Mutating a minibinder against a sugar transporter subunit

A methionine near the start of a helix sits at the center of this binding site, with other methionines around it and a glycine-rich loop alongside. The site belongs to PTS sugar transporter subunit IIB from an unclassified Ligilactobacillus, and the sequence used may be just one domain of that protein.

Target sequence: MIKVLAACGSGMGSSMMIRLKIQKILKDMGVDAQVESTSVAEAKSIGKQYDIVVVSEQLTNQFGEMPNTHLVGLKNLMDDAEIKDKITPLIAK

Starting minibinder, 88 residues: SYFYGLPVEYEVIEAPEGIVIFLKFIYDGRLYNLGIEVRRSEAEILPAEIMWMENGEEHEVTIEVKKSMSVEEIIERALRRFVREINQ

Co-folded model of the target and the binder:
């Protein structure tokens, strides 16, 4: 089971959107995953407990090194194709 | 499907917290992915949060919808607001 943490910036009103989108994409790929969402501030603290952390590309520089965690920056958090393209190699078959 | 004169692909995801509607469409030559979130509520008039990304920036506006509105009616109202925002 893969643990994924999605974090939204301060301008976005709902982390439910991004959580549900990523969960749907992973389910459609047949990936057994637990997807959670939180603020960027909290994600900087707890992100190391996850296999993948997903944030807006411009916010990736706020994260320190997490050697057991893949930090994924997205240009468009709502873009299915970008999400799939960037996550698929991390799950790699 | 066509909404507000646009060919739009959409998907509805229901959750205990409410519903989210994801839209994909081309407007003015650009591909947009729009999210509409309506949180579960006992109120008759609810906020619907509309979100999209442009140039790496998060954009969000809120409209009012009625609890009795269909998904299609919500999409139509959201797209009307979106077009107004893009054309400002």
């Amino acid at each position: 089971m893969i643990k994924v943490l999605a974090a939204c910036g301060s301008g976005m009103g709902s982390s439910m959107m991004i959580r549900l989108k990523i969960q749907k994409i992973l389910k459609d790929m047949g990936v057994d995953a637990q997807v959670e969402s939180t603020s960027v501030a909290e994600a900087k603290s707890i992100g190391k407990q996850y296999d993948i952390v997903v944030v807006s590309e411009q916010l990736t520089n706020q994260f320190g090194e997490m050697p057991n965690t893949h930090l994924v920056g997205l240009k468009n958090l709502m873009d299915d194709a970008e999400i799939k393209d960037k996550i698929t190699p991390l799950i790699a078959k | 499907s066509y909404f507000y004169g646009l060919p739009v692909e959409y998907e509805v995801i229901e959750a205990p917290e409410g519903i989210v509607i994801f839209l994909k469409f081309i407007y003015d030559g650009r591909l947009y992915n729009l999210g509409i979130e309506v949180r579960r509520s006992e109120a008759e008039i609810l906020p619907a949060e509309i979100m999209w990304m442009e140039n790496g920036e998060e954009h969000e506006v809120t409209i009012e919808v009625k609890k009795s509105m269909s998904v299609e009616e919500i999409i139509e109202r959201a797209l009307r607001r979106f077009v107004r925002e893009i054309n400002q």

Every structure and outcome described here was computed, and none was measured at the bench.

In the starting model, the binder laid a sheet of strands across that central methionine, the target's Met17, and the nearby Met12, Met16, Leu20 and Met78. Binder glutamates made salt bridges and hydrogen bonds around this greasy patch. Each design below added one mutation to the incumbent, meaning the best design up to that point.

The first design made I36L in the binder's fourth strand, where Ile36 only grazed the target's Met17. Predicted affinity was essentially unchanged. Leucine was just as marginal a contact, so the swap probably mattered little to the target. The starting design remained the incumbent.

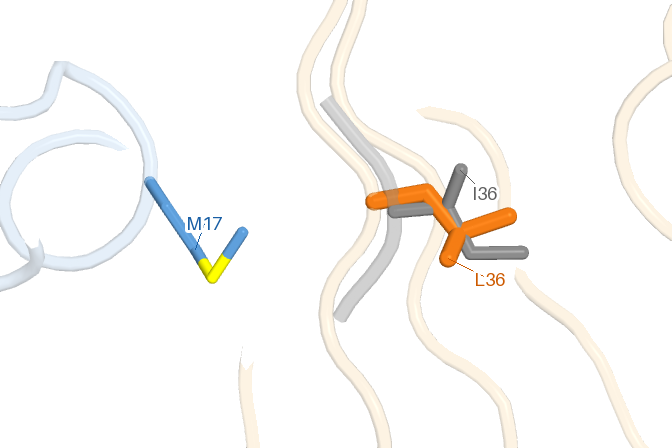
I36L beside the target's Met17, with the old side chain in gray, the new one in orange and target residues in blue. Here and below, any dashes link polar atoms that lie close in one sampled model; the discussion ignores those that don't recur across predictions.

M51Y altered the fifth strand, where the binder's Met51 lay against the target's Met12, Met17 and Met78. The modelled interaction held steady, and the mutation was not kept. Tyrosine reached the same methionines, suggesting that either a flexible chain or a ring can cover this patch.

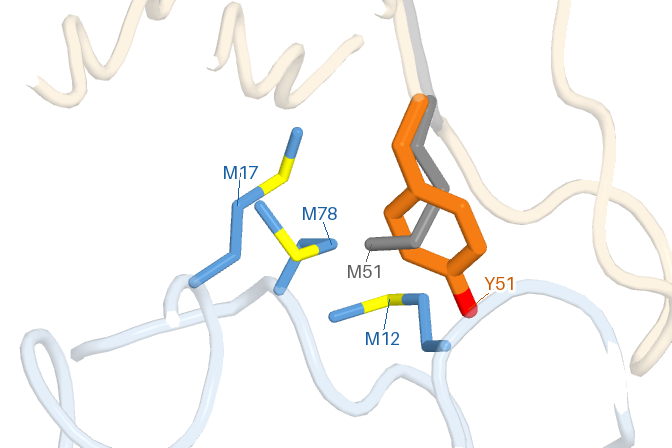
M51Y with the target's Met12, Met17 and Met78.

In the sixth strand, E60S shortened a glutamate that skimmed the target's loop at Gly11, Met12 and Gly13. Predicted affinity stayed about level, so the incumbent stood. Serine made no lasting contact, while the binder's Glu58 picked up hydrogen bonds to the target's Ser10. Glu60 had apparently been contributing little.

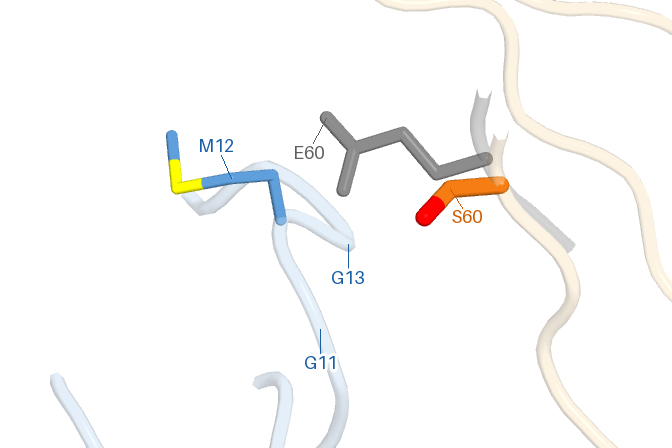
E60S near the target's Gly11, Met12 and Gly13.

Next came N33L in the fourth strand, where the binder's Asn33 rested on the target's Met78. The modelled interaction got stronger, and this design became the incumbent. Leu33 packed against both Met78 and the target's Asp79. A compact hydrocarbon probably suits the methionine better than a polar amide, which gives up favorable contact with water when covered.

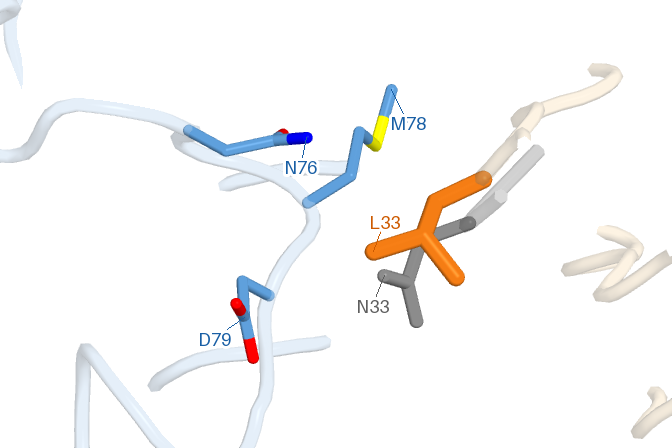
N33L with the target's Asn76, Met78 and Asp79.

E37K reversed a charge in the same strand. In the incumbent, Glu37 lay against the target's Ser15 and Met16 and hydrogen-bonded to the backbone of Met16 and Met17. Predicted affinity was lower. Lysine touched both methionines, but its hydrogen bond went to the backbone of the target's Gly13 instead. The first turn of a helix exposes backbone NH groups, and a carboxylate can accept hydrogen bonds from them whereas lysine cannot, which likely explains the loss. Glu37 stayed.

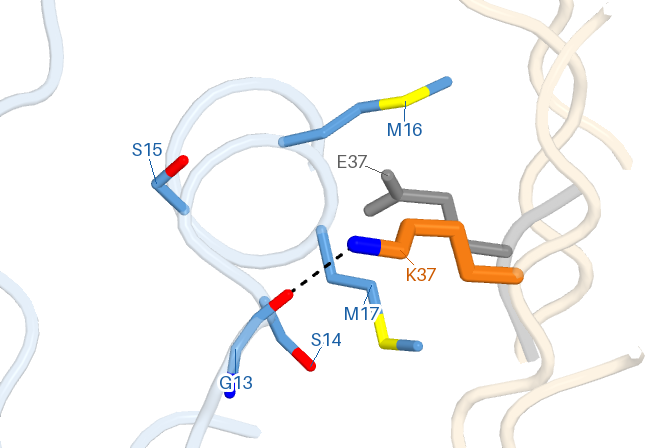
E37K with the target's stretch from Gly13 to Met17.

G35R put a long, charged side chain on the fourth strand, where glycine had only brushed the target's Met17 and Met78. The modelled interaction became far weaker, and the design was dropped. No reliable bound arrangement emerged, so there were no new contacts to interpret. Plausibly, arginine could not fit between the sheet and the methionines.

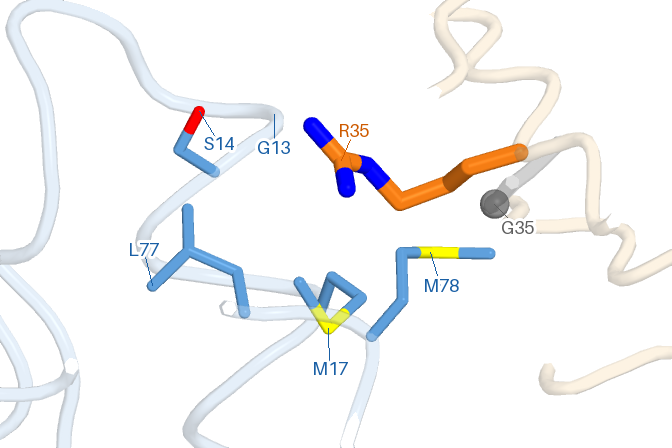
G35R with the target's Gly13, Ser14, Met17, Leu77 and Met78.

On the second strand, I13F replaced an isoleucine that lay against Leu20 and Lys24 of the target helix. Predicted affinity fell, and isoleucine was retained. The ring touched the same residues, but the binder's Glu11 lost its packing and salt bridge with Lys24. The extra bulk may have disturbed that neighboring pair.

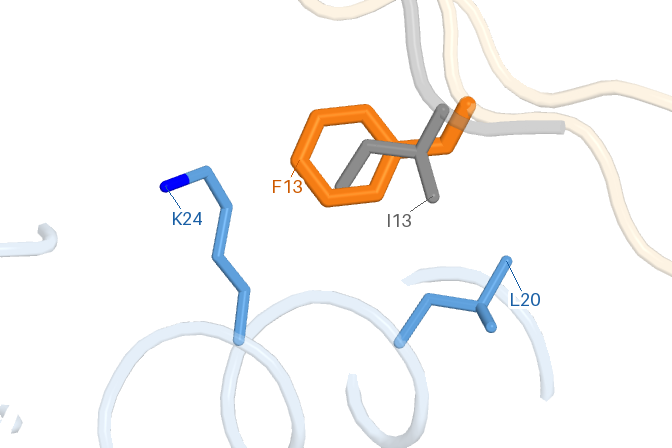
I13F against the target's Leu20 and Lys24.

F22L changed the third strand, where the binder's Phe22 contacted the target's Met17, Lys21 and Met78. This design had a weaker modelled interaction than the incumbent and was set aside. Leucine scarcely reached Met17 and Lys21 and no longer met Met78. It seems too small to span the gap between the target's helix and the loop carrying Met78.

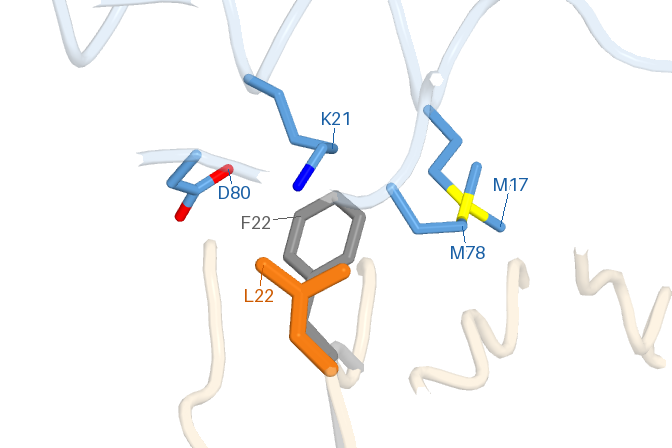
F22L with the target's Met17, Lys21, Met78 and Asp80.

E58N tested the sixth strand. Here the binder's Glu58 nestled against the target's Cys8 and Met12, with hydrogen bonds to the backbone of Gly9 and Ser10 and to the side chains of Ser10 and Ser56. Predicted affinity went down, so glutamate was kept. Asparagine held no stable contact, and the backbone hydrogen bond from the binder's Gly56 to the target's Gln58 also vanished. Reaching into this loop probably takes glutamate's length, its charge or both.

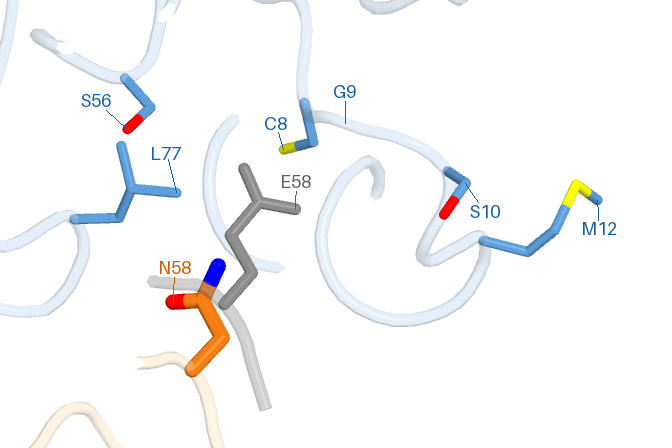
E58N with the target's Cys8, Gly9, Ser10, Met12, Ser56 and Leu77.

I13T returned to the isoleucine facing the target's Leu20 and Lys24. The modelled interaction weakened, leaving the incumbent in place. Threonine kept Leu20 but lost Lys24. Taken with the phenylalanine result, this suggests a need for a medium-sized hydrophobic side chain, long enough to meet the hydrocarbon part of the lysine without crowding it.

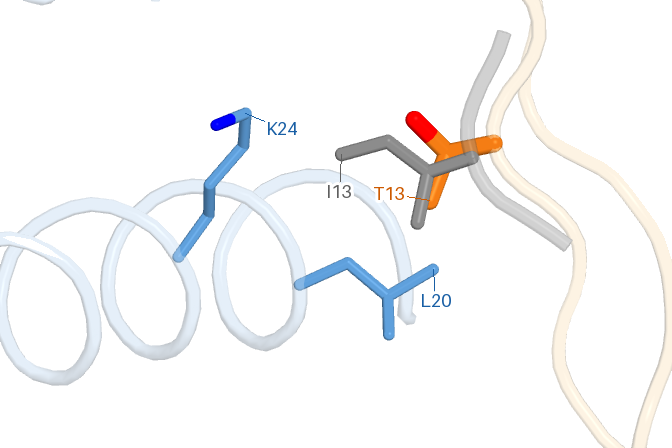
I13T against the target's Leu20 and Lys24.

V20A trimmed a third-strand valine that sat on the target's Met16 and Met17. Predicted affinity was higher, and the design took over as incumbent, now carrying N33L and V20A. Alanine touched only Met17, but the binder's Glu37 gained packing on that residue and its Glu60 on the target's Met12. A smaller side chain may have let the sheet settle closer, so that its neighbors fitted better.

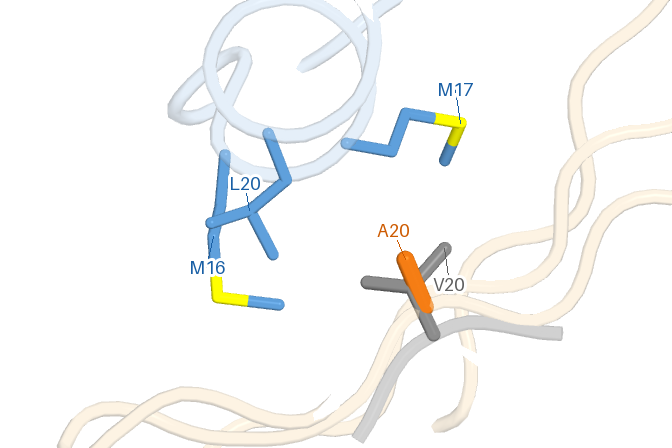
V20A with the target's Met16, Met17 and Leu20.

L33K placed a positive charge where the binder's Leu33 met the target's Met78 and Asp79. Against the new incumbent, the modelled interaction was weaker, and leucine stayed. Lysine did form a salt bridge with Asp79 and still touched Met78, but the binder's Met51 lost contact with Met78. Salt bridges near solvent are often worth little, and this one apparently did not repay the disturbed packing.

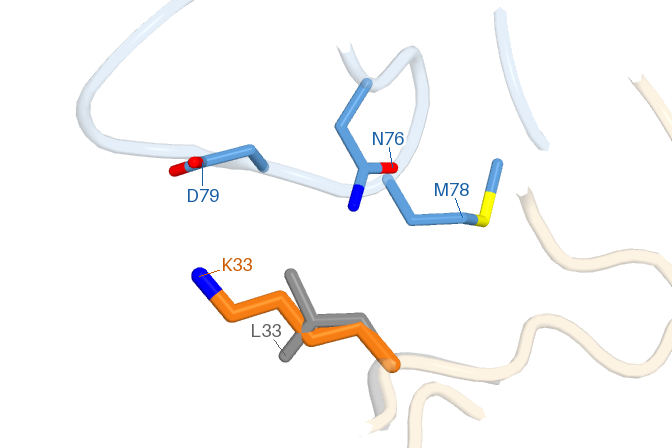
L33K with the target's Asn76, Met78 and Asp79.

F22Y added a hydroxyl to the binder ring that lay among the target's Met17, Lys21 and Met78. Predicted affinity dropped, and the mutation was discarded. Tyrosine kept those contacts and hydrogen-bonded to the backbone of Met17, while the binder's Glu11 gained a salt bridge to Lys21. However, the binder's Glu37 lost its own bond to the Met17 backbone. That loss, or the cost of burying a hydroxyl, may have outweighed the gains.

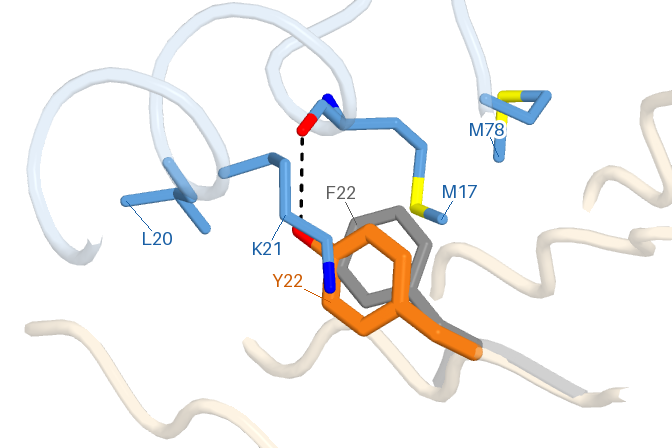
F22Y with the target's Met17, Leu20, Lys21 and Met78.

With L33W, the leucine on the target's Met78 and Asp79 became a much larger aromatic residue. The result was a weaker modelled interaction, and the incumbent held. Tryptophan extended its reach to the target's Asn76, and the binder's Met51 gained contact with the target's Ser14, but Glu60 came away from the target's Met12. The large ring may have shifted the way the sheet sat.

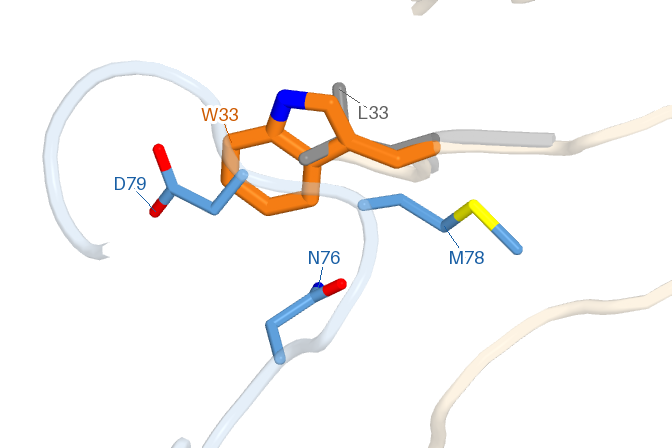
L33W with the target's Asn76, Met78 and Asp79.

I36M revisited the isoleucine with only a glancing contact to the target's Met17. There was no appreciable change in predicted affinity, so Ile36 remained. Methionine was equally peripheral. The binder's Met51 lost the target's Met78 and its Glu60 lost the target's Met12, a reminder that individual modelled contacts can come and go without altering the outcome.

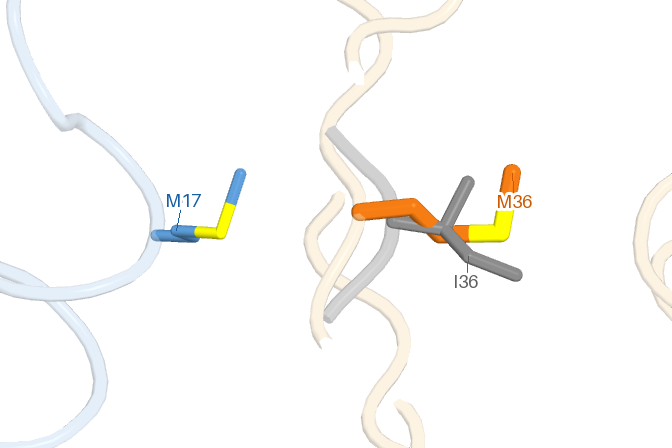
I36M beside the target's Met17.

G35A added a single methyl group to the binder glycine just short of the target's Met17 and Met78. Predicted affinity declined, and glycine was kept. Alanine packed on both methionines, but the binder's Glu58 lost contact with the target's Leu77. Together with the arginine result, this suggests that the methionines need the space above the glycine, and that even a methyl props the surfaces apart.

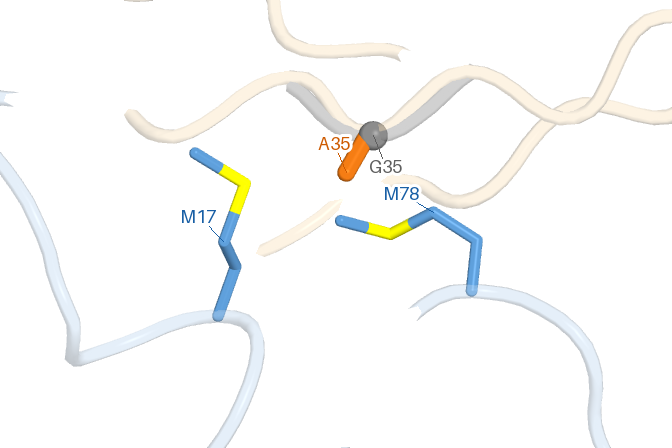
G35A with the target's Met17 and Met78.

L33Y offered another ring in place of the leucine on the target's Met78 and Asp79. The modelled interaction got weaker, and the design was not adopted. Tyrosine touched the same residues, so the contacts do not explain the difference. Leucine's lead over asparagine, lysine, tryptophan and tyrosine points to a preference for a compact, nonpolar shape.

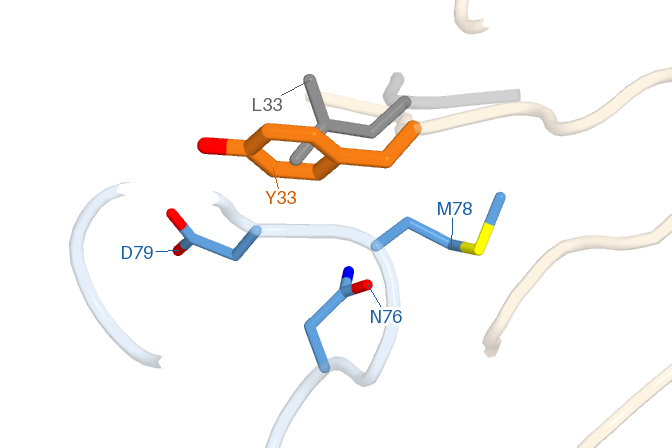
L33Y with the target's Asn76, Met78 and Asp79.

F22T put a small polar residue in place of the binder ring contacting the target's Met17, Lys21 and Met78. Predicted affinity was far lower, and phenylalanine stayed. Threonine still met Met17 and Lys21 but not Met78. The binder's Glu37 also lost its packing on Met17, and its Glu58 lost the hydrogen bond to the target's Ser56. Removing the ring probably left a hollow that loosened the wider interface.

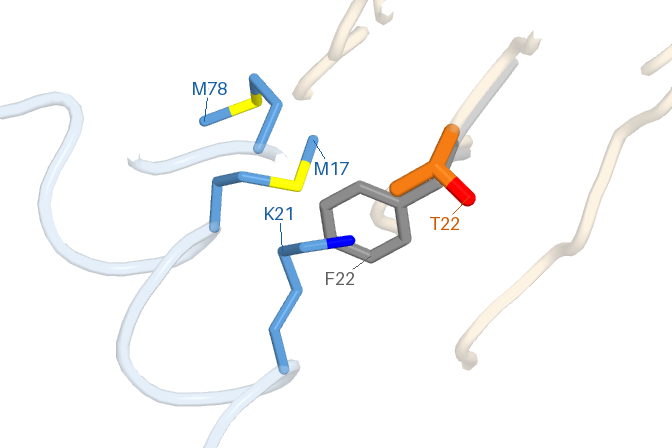
F22T with the target's Met17, Lys21 and Met78.

The best design overall carried N33L and V20A. Its predicted affinity was far higher than that of the start, and its interface was modelled with confidence.

Final sequence: SYFYGLPVEYEVIEAPEGIAIFLKFIYDGRLYLLGIEVRRSEAEILPAEIMWMENGEEHEVTIEVKKSMSVEEIIERALRRFVREINQ

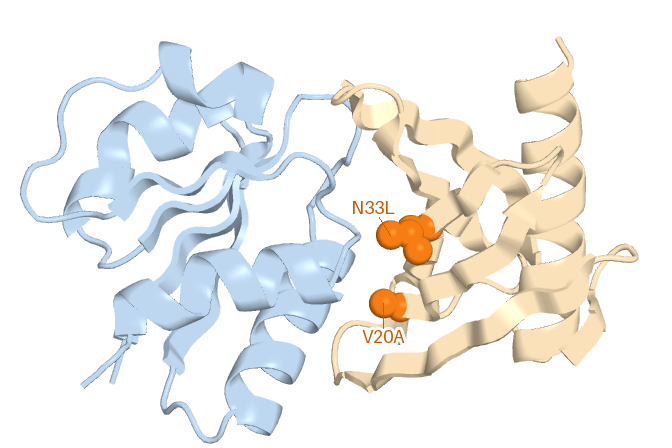
The final complex, with the target in pale blue, the binder in pale orange and the side chains that differ from the start as orange spheres.

For this target, the predictions favor a close, nonpolar fit over Met17 and Met78. On the binder, that means phenylalanine at position 22, leucine at 33, and room left by glycine at 35 and alanine at 20. Isoleucine at binder position 13 suits the target's Leu20 and Lys24, and either methionine or tyrosine can serve at 51. The models also favor glutamates at binder positions 37 and 58, the former bonding to the backbone at the start of the target's helix and the latter to its Gly9 backbone and Ser56. Binder positions 36 and 60 tolerated the substitutions tried.

The predictions argue against adding a side chain at binder position 35, shrinking the ring at 22 or giving it a hydroxyl, placing rings at 13 or 33, shortening 13 or 58, and putting lysine at 33 or 37. In these models, an extra salt bridge or hydrogen bond did not pay when the existing fit around the target's methionines was disturbed.